# Fitting an antibody Fv to a Bhargavaea phage protein

The starting design is an antibody Fv that rests against the helices of its target, a phage protein from Bhargavaea. Every complex here is a computed model, and every binding outcome is a prediction rather than a measurement.

Target: MNDDVLKKSETNETTYLGESRERIRRKLELLLETIPEGIEKAESGDTEYTAAYLSAIEKIIIAILEEEAIAFERLVTRQE

Starting design: VH: QVQLQQWGAGLLKPSETLSLTCGVYGESLGRDSWSWVRQPPGKRLEWIGEIDYDGNTKYHPSLKSRVTISLDMSKNQFSLNLTSVTAADTAVYFCARKSRSYSEDDDPWGQGTLVTVSS VL: DIQMTQSPSFVSASVGDRVTITCRASQGFKLNLAWYQQKPGKAPKLVIYAAKLLQSGVPSRFSGSGSGTEFTLTISSLQPEDFATYYCQHNLSYTSFGQGTKLEIK

Co-folded model of the target and the binder:
Amino acid sequence: MNDDVLKKSETNETTYLGESRERIRRKLELLLETIPEGIEKAESGDTEYTAAYLSAIEKIIIAILEEEAIAFERLVTRQE
Amino acid sequence: QVQLQQWGAGLLKPSETLSLTCGVYGESLGRDSWSWVRQPPGKRLEWIGEIDYDGNTKYHPSLKSRVTISLDMSKNQFSLNLTSVTAADTAVYFCARKSRSYSEDDDPWGQGTLVTVSS
Amino acid sequence: DIQMTQSPSFVSASVGDRVTITCRASQGFKLNLAWYQQKPGKAPKLVIYAAKLLQSGVPSRFSGSGSGTEFTLTISSLQPEDFATYYCQHNLSYTSFGQGTKLEIK
């Protein structure tokens, strides 16, 4: 494999990891944005809203964790 | 990748029971929630209900008295029963996964089953 | 409980146009608001979740915004494959869909 092919392969993985980090950042920023509303509803005793809020938070956290696991596997596979 | 395939009778008479089954391939039922959605011809999507991996159900209030959603863990299938059907129940019925995460993969939907209730 | 109202019900637009579709909910919570695309004879497909997060594999010309009770889906430059019916959806105590917005080629 020549240097040009290797360089393109490394560039492709760098682009994927950069985009992955950006997707994670957007999810974290959204979670941060919604925390005040969640606190307000929990304090007011709106149990149904609080349960839906926590369920949505959980879904986004799981998506972040799955994104990180895929990114880690791509790094390991590339170094083999 | 998870795939959903659905089956059941597509032509019913009034007062009969609609019964549809959805087979889940590539994932165990004990991980996510599983839903049924219908769409009358030319009209909006209508959520019917869902069942979680513990067997807890939620149903749309307008259908609650007639609907049952069940899991069969041994066959990795879930089902919809809707009793006392009328022409108003004519629709395309979809099964779908309701994932516990907003993951990189789309939640899969079944292929759809047109159910017609004759007069 | 939660009512979903979309506007407009119908859009006639050309390839390359910018289109905005609005969804109003009687009670809103952006983390539980999604947008779906449905083509004739097909199951719906998720486009935007949590009001503004782009689903994997969806082109970046799609974007979502909004908070409280008013949310929007925007397509910045229409492509031929974008002509479809769009539904907003929320899931709090139960799942509810808006009535849909049919986007047709002019």
């Amino acid at each position: 494999m020549n240097d040009d092919v290797l360089k393109k392969s490394e560039t492709n993985e760098t682009t994927y990891l950069g985009e992955s980090r950006e997707r994670i950042r957007r999810k974290l920023e959204l979670l941060l944005e919604t925390i005040p509303e969640g606190i307000e509803k929990a304090e007011s005793g709106d149990t149904e809203y609080t349960a839906a809020y926590l369920s949505a938070i959980e879904k986004i956290i799981i998506a972040i964790l799955e994104e990180e696991a895929i990114a880690f596997e791509r790094l390991v596979t590339r170094q083999e | 990748q998870v795939q959903l395939q659905q089956w059941g009778a597509g032509l019913l008479k009034p007062s009969e029971t609609l019964s549809l089954t959805c087979g889940v391939y590539g994932e165990s039922l004990g991980r996510d929630s599983w839903s049924w959605v219908r769409q009358p011809p030319g009209k909006r999507l209508e959520w019917i209900g869902e069942i979680d991996y513990d067997g807890n159900t939620k149903y749309h209030p307008s259908l609650k008295s007639r609907v049952t959603i069940s899991l069969d863990m041994s066959k990795n299938q879930f089902s919809l029963n809707l009793t006392s059907v009328t022409a108003a129940d004519t629709a395309v019925y979809f099964c779908a996964r309701k994932s516990r995460s907003y993951s990189e993969d789309d939640d899969p939907w079944g292929q759809g089953t047109l159910v017609t209730v004759s007069s | 409980d939660i009512q979903m109202t979309q506007s407009p019900s119908f859009v006639s637009a050309s390839v390359g146009d910018r289109v905005t579709i609005t969804c109003r909910a009687s009670q809103g919570f952006k983390l539980n608001l999604a947008w779906y695309q449905q083509k004739p004879g097909k199951a719906p497909k998720l486009v935007i979740y949590a009001a503004k997060l782009l689903q994997s594999g969806v082109p970046s010309r799609f974007s979502g915004s909004g908070s409280g009770t008013e949310f929007t889906l925007t397509i910045s430059s229409l492509q031929p494959e974008d002509f479809a019916t769009y539904y907003c959806q929320h899931n709090l105590s139960y799942t509810s869909f808006g009535q849909g917005t049919k986007l047709e080629i002019k």

Numbering runs sequentially along each chain. In CDR-H3, heavy-chain Arg100, Ser101 and Tyr102 meet target Lys59, Ile60, Ile62 and Glu66, while heavy-chain Lys98 sits near the similarly charged Lys59. Light-chain CDR-L1 covers a largely hydrophobic patch around target Leu30, Tyr49, Tyr53 and Ala56, and light-chain Lys30 and Lys52 both pair with target Glu33. Each variant is built on and compared with the incumbent, the best design so far.

## Light-chain L31I

Is L31I predicted to raise, lower or preserve binding? Preserve it, and the starting design stays. Like leucine, isoleucine touches target Thr34, Tyr53, Ala56 and Ile57, but it trades Leu30 for Ile60. This CDR-L1 site seems to accept either branching pattern in a medium-sized hydrophobic side chain.

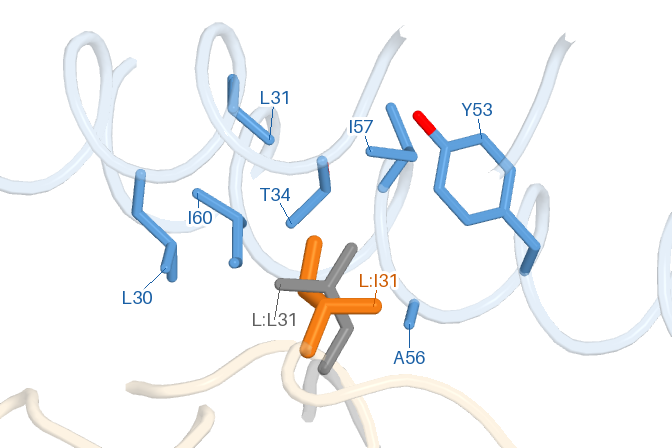
Light-chain L31I, with the old side chain gray, the new one orange, and target residues including Leu30, Tyr53 and Ile60 blue. The close-ups each come from a single predicted structure, whose polar contacts are dashed; the description keeps to bonds found in a majority of the models.

## Heavy-chain R100W with light-chain L31Y

Is the R100W/L31Y variant a weaker or stronger partner for the target? Weaker, the prediction says. In the incumbent, heavy-chain Arg100 lies against target Ile62 and light-chain Leu31 nestles in the hydrophobic patch. Two bulky rings may be hard to accommodate, but the variant cannot be placed reliably, so neither can be singled out.

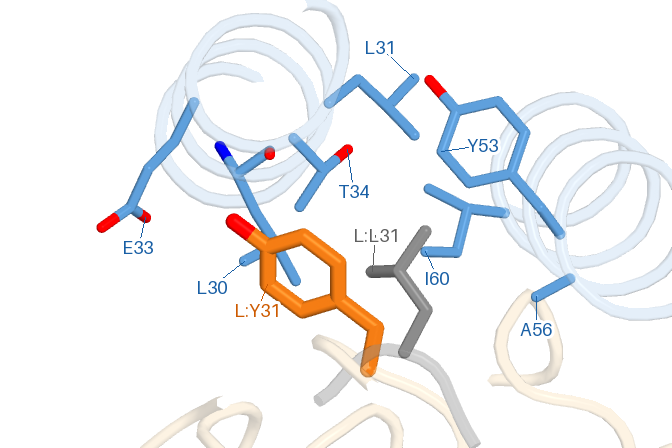
Light-chain L31Y, laid onto the incumbent's pose near target Leu30, Thr34 and Tyr53.

## Heavy-chain S101D with light-chain F29M

How does S101D/F29M alter recognition of the target? Predicted recognition worsens sharply. Heavy-chain Ser101 had hydrogen-bonded to target Glu66, and light-chain Phe29 had leaned on target Tyr49 and Tyr53. Aspartate could repel the glutamate, and methionine gives up aromatic packing, but no dependable arrangement emerges to support either explanation.

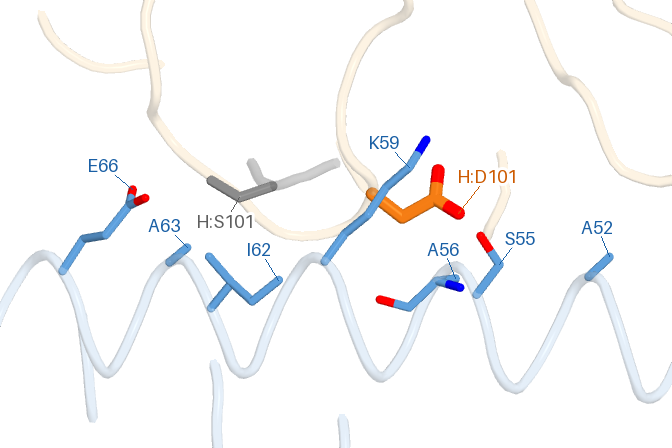
Heavy-chain S101D, laid onto the incumbent's pose near target Ile62, Ala63 and Glu66.

## Light-chain L31K

True or false: the L31K variant is predicted to bind less tightly than the incumbent. True, far less tightly. Its position on the target is uncertain. Putting a charged amine where leucine meets target Leu30, Ala56 and Ile57 would probably strip water from the charge with little compensation.

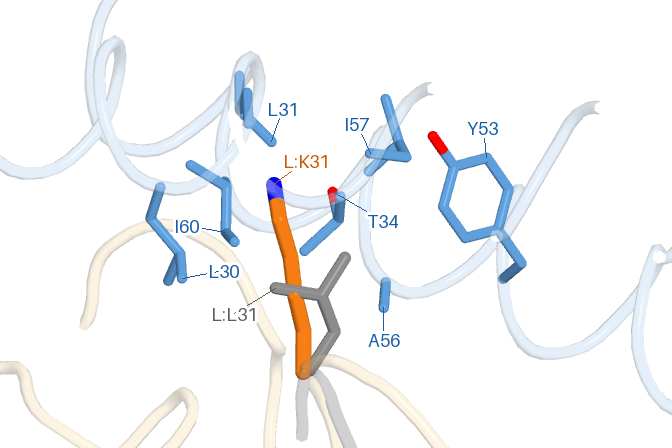
Light-chain L31K, laid onto the incumbent's pose among target Leu30, Ala56 and Ile57.

## Light-chain L31Y

Does L31Y alone raise, lower or preserve predicted binding? It lowers it greatly. No trustworthy complex emerges, and tyrosine is plausibly too large and polar-tipped for leucine's niche. The setback is milder when heavy-chain R100W accompanies it, a difference the models leave unexplained.

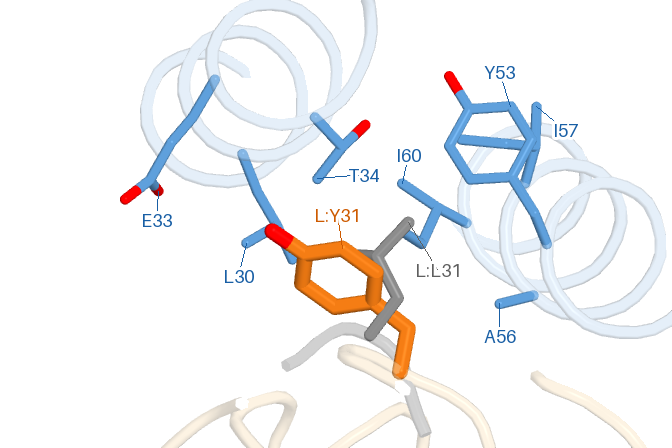
Light-chain L31Y with target Leu30, Tyr53, Ala56 and Ile57.

## Heavy-chain R100S

Is the R100S variant a weaker or stronger partner? Weaker, it appears from the computation. Arginine's long aliphatic stem had rested on target Ile62, which serine is probably too short to reach. That remains an inference, since the variant's placement is unresolved.

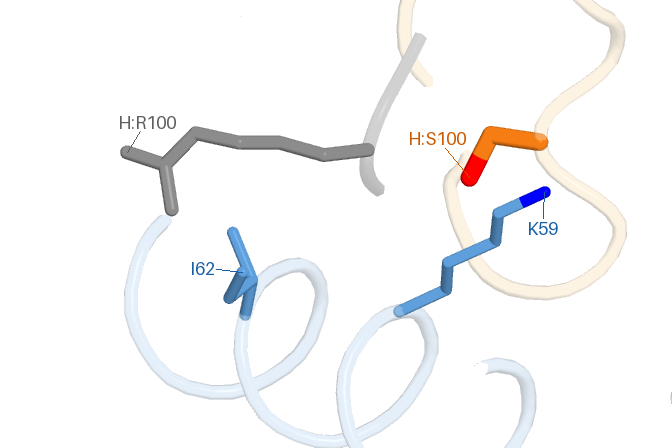
Heavy-chain R100S, laid onto the incumbent's pose beside target Lys59 and Ile62.

## Light-chain K30P

How does K30P change the way the binder recognises the target? Predicted recognition improves greatly, and this variant becomes the incumbent. Lysine had formed a salt bridge with target Glu33 and touched Thr34, whereas proline settles against target Tyr49, Ala52 and Tyr53. Its ring suits aromatic neighbours and restricts the backbone, which may hold CDR-L1 in a favorable shape.

The light chain gives up some other contacts, but heavy-chain Arg100 gains a salt bridge to target Glu66, and heavy-chain Ser101 and Tyr102 reach target Ala63 and Ala56, respectively. A better overall fit can apparently outweigh a lost ion pair.

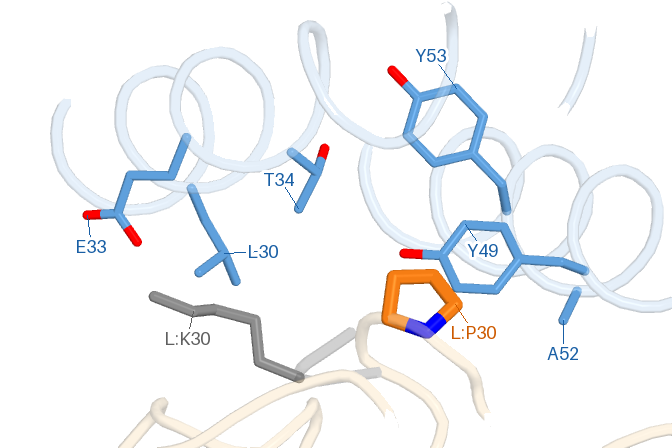
Light-chain K30P with target Glu33, Thr34, Tyr49, Ala52 and Tyr53.

## Light-chain K52V

True or false: the K52V variant binds less tightly in the model than the incumbent does. True. Valine keeps this CDR-L2 position against target Leu30 and adds Ile60, but cannot pair with target Glu33. The binder shifts, and heavy-chain Arg100 loses its salt bridge to target Glu66. The lysine's charge may help orient the whole Fv.

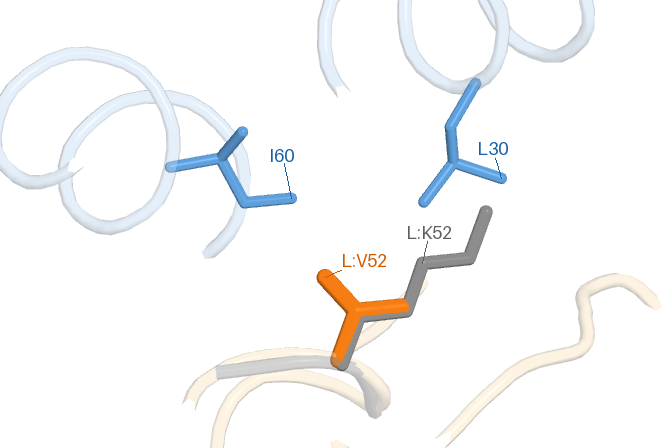
Light-chain K52V near target Leu30 and Ile60, with the old binder laid onto the new pose.

## Light-chain L92G

Is L92G expected to raise, lower or preserve binding? Preserve it, so the incumbent keeps leucine. Glycine gives up this CDR-L3 position's contact with target Ala52, and light-chain Asn32 loses its packing and hydrogen bond there too. These contacts seem to contribute little in this setting.

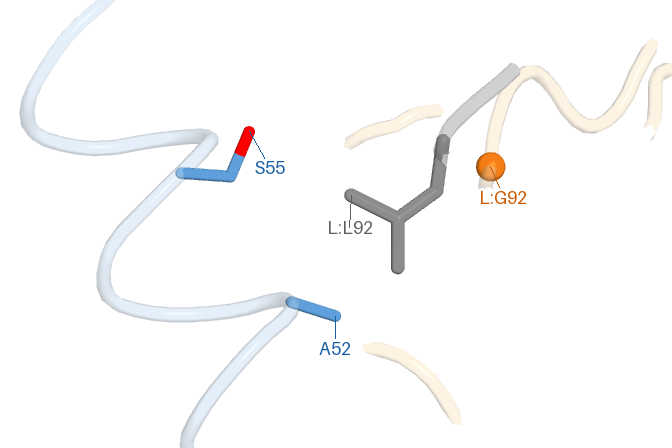
Light-chain L92G beside target Ala52 and Ser55.

## Light-chain N32Y/L92V

Does N32Y/L92V make a weaker or stronger partner? Weaker, by prediction. Tyrosine retains asparagine's hydrogen bond to the backbone of target Ala52 and adds one to Ala56, while valine only grazes Ala52. Meanwhile, light-chain Pro30 loses target Ala52 and heavy-chain Tyr102 loses target Ala56. The larger ring may crowd its neighbours, though the mutations' effects are not separated.

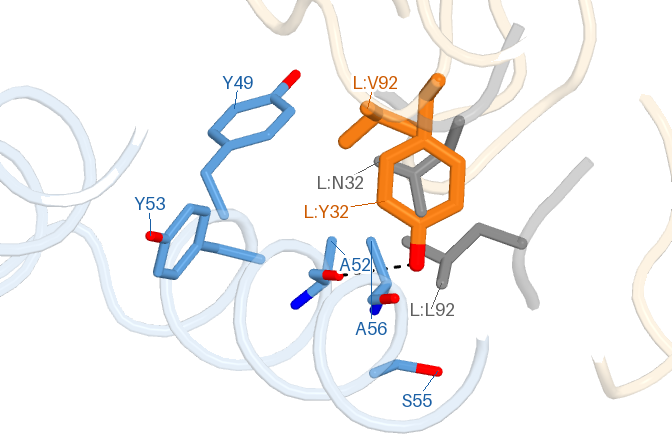
Light-chain N32Y/L92V with target Ala52, Ser55 and Ala56.

## Light-chain L53W

What does L53W do to recognition of the target? Modelled recognition worsens markedly. Leucine touches target Leu30, and tryptophan touches both Leu30 and Arg26, so the contacts do not explain the drop. The indole may simply be an awkward fit in CDR-L2.

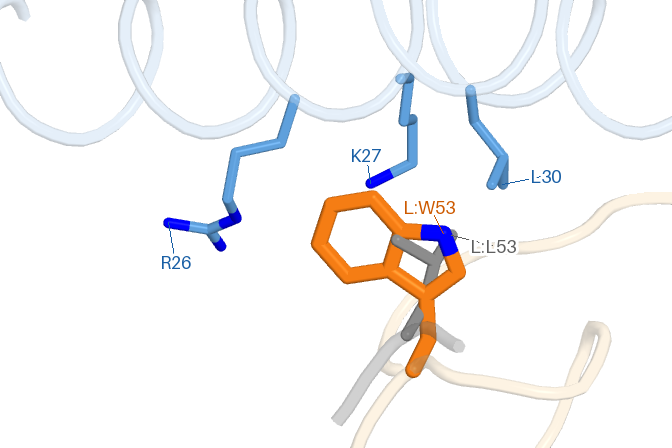
Light-chain L53W beside target Arg26, Lys27 and Leu30.

## Light-chain L31I/N91E

True or false: the L31I/N91E variant is predicted to bind less tightly than the incumbent. False; its predicted binding is tighter, and both mutations are carried forward with K30P. Light-chain Asn91 had scarcely reached target Lys59, whereas glutamate forms a salt bridge with it. Light-chain Ile31 keeps target Leu30 and Ala56 but leaves Thr34. Heavy-chain Glu104 also pairs with target Lys27, although it nears the like charge of target Glu67.

Complementing the target's lysine is a plausible explanation, since L31I alone made little difference in the starting design. However, N91E is not tested alone, so the gain belongs to the pair.

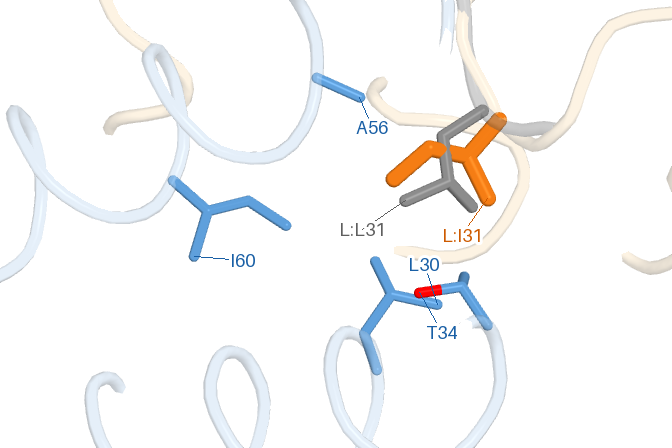
Light-chain L31I with target Leu30, Thr34, Ala56 and Ile60.

## Light-chain P30E/N32L

Does P30E/N32L raise, lower or preserve computed binding? It lowers it. Glutamate leaves proline's aromatic neighbours for target Leu30 and Thr34, close to the negative Glu33. Leucine touches target Tyr49 and Ala52 but cannot supply asparagine's hydrogen bond, and the binder shifts. Repulsion, lost proline packing and the missing bond could each contribute.

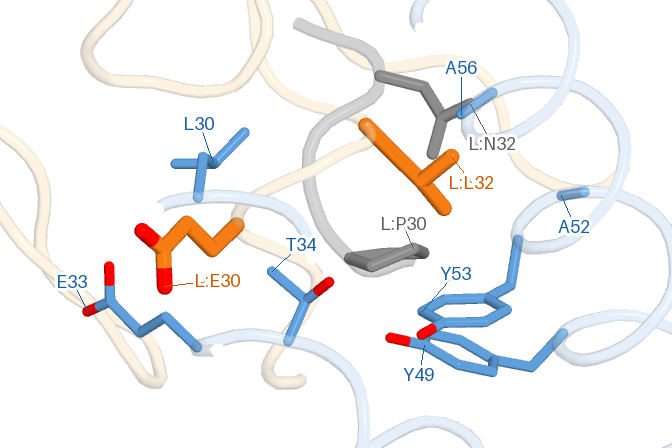
Light-chain P30E/N32L with target Glu33, Thr34, Tyr49 and Ala52.

## Heavy-chain S99G

Is the S99G variant a weaker or stronger partner for the target? Weaker, the model suggests. Serine and glycine both merely brush target Lys59, and heavy-chain Glu104 even moves clear of target Glu67, so the contacts offer no explanation. Glycine might make CDR-H3 too flexible.

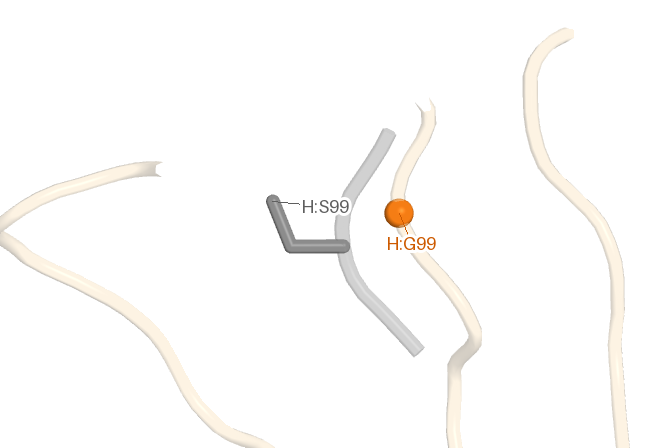
Heavy-chain S99G, with no target residue close enough to be drawn.

## Light-chain F29Y/N32R

How does F29Y/N32R affect recognition? It worsens considerably in the prediction. Tyrosine lies against target Lys41, Tyr49 and Tyr53, whereas phenylalanine made only glancing contact. Arginine hydrogen-bonds to target Ser55, replacing asparagine's bond to the Ala52 backbone. Light-chain Gln27 loses its bond to target Glu48, and light-chain Pro30 slips off target Ala52. Together, the larger side chains may unsettle CDR-L1.

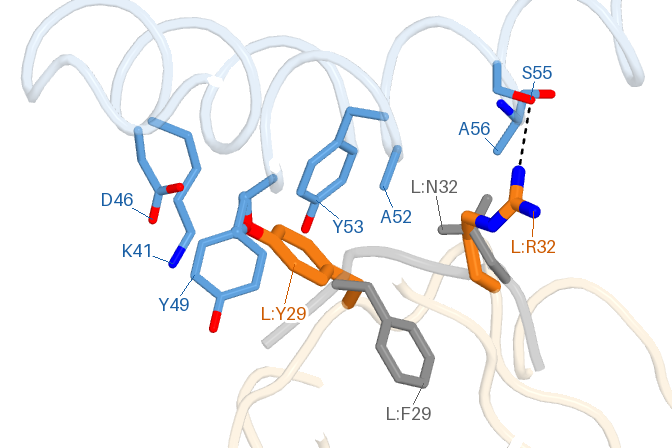
Light-chain F29Y/N32R with target Lys41, Tyr49, Ala52 and Ser55.

## Light-chain P30A/K52I

True or false: the P30A/K52I variant is expected to bind less tightly than the incumbent. True, by a wide margin. Alanine makes no lasting contact in place of proline's packing, and isoleucine keeps target Leu30 but forfeits the salt bridge to Glu33. Heavy-chain contacts with target Ala56, Ala63 and Glu66 also fall away. The pair probably removes two supports at once.

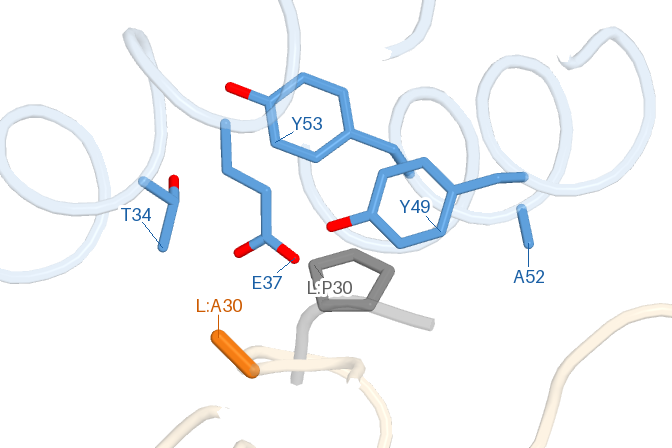
Light-chain P30A with target Tyr49, Ala52 and Tyr53.

## Heavy-chain S101Y with light-chain P30K

Is S101Y/P30K predicted to raise, lower or preserve binding? Lower it, steeply. The restored lysine regains target Glu33 but abandons proline's patch. Tyrosine touches target Lys59 in place of serine's contacts with target Ile62, Ala63 and Glu66. The Fv moves, and heavy-chain Tyr102 loses its backbone hydrogen bond to target Lys59. Both loops are disturbed, so either mutation could be responsible.

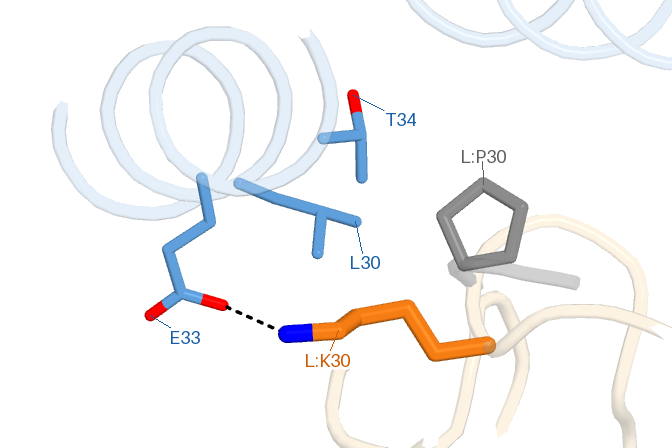
Light-chain P30K near target Leu30, Glu33 and Thr34, with the old binder laid onto the new pose.

## Light-chain P30L

Is the P30L variant a weaker or stronger partner? Much weaker, according to the prediction. Leucine only skims target Glu37, leaving proline's place against target Tyr49, Ala52 and Tyr53. Light-chain Asn32 and heavy-chain Tyr102 also lose packing. Hydrophobicity alone seems insufficient, which points to proline's compact ring and constrained backbone.

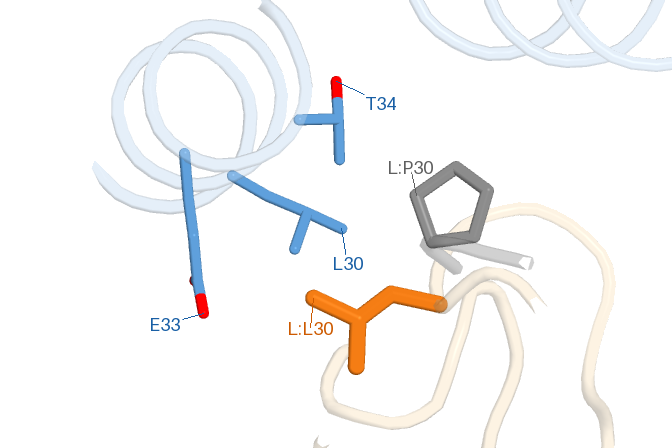
Light-chain P30L near target Leu30, Glu33 and Thr34, with the old binder laid onto the new pose.

## Which design comes out ahead?

The best design carries light-chain K30P/L31I/N91E and an unchanged heavy chain. Its predicted binding is far better than the starting design's, and its interface is modelled with moderate confidence.

Final design: VH: QVQLQQWGAGLLKPSETLSLTCGVYGESLGRDSWSWVRQPPGKRLEWIGEIDYDGNTKYHPSLKSRVTISLDMSKNQFSLNLTSVTAADTAVYFCARKSRSYSEDDDPWGQGTLVTVSS VL: DIQMTQSPSFVSASVGDRVTITCRASQGFPINLAWYQQKPGKAPKLVIYAAKLLQSGVPSRFSGSGSGTEFTLTISSLQPEDFATYYCQHELSYTSFGQGTKLEIK

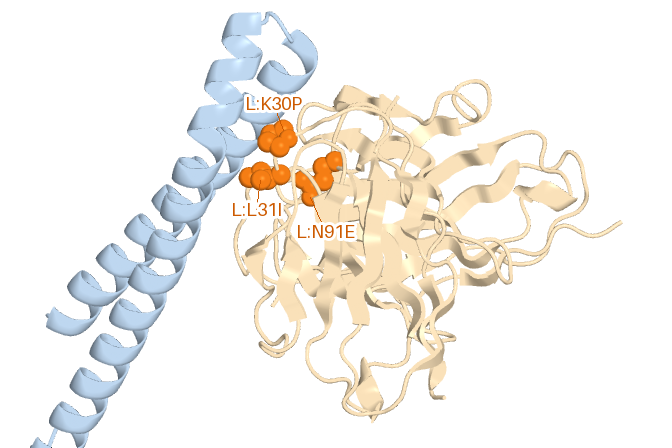
The whole final complex, with the target pale blue, the binder pale orange and the light-chain K30P/L31I/N91E side chains as orange spheres.

## What does this target want from a binder?

The predictions favor compact nonpolar side chains on the hydrophobic patch: proline at light-chain position 30 against target Tyr49, Ala52 and Tyr53, leucine or isoleucine at light-chain 31, and leucine at light-chain 53. Around them, they favor complementary charges, with light-chain Lys52 meeting target Glu33, light-chain Glu91 meeting target Lys59, and heavy-chain Arg31 and Arg100 meeting target Glu66. In CDR-H3, the favored design keeps a small hydrogen-bonding serine at position 101 and the backbone bond from Tyr102 to target Lys59.

On the light chain, the predictions argue against replacing Pro30, putting lysine or tyrosine at 31, removing the charge at 52, or placing tryptophan at 53. Larger replacements for light-chain Asn32 also fare poorly, though they appear only in paired mutations, while light-chain Leu92 seems dispensable. On the heavy chain, the predictions disfavor glycine at 99 and serine at 100. Throughout, a new contact seems useful only if the neighbouring loops stay well seated.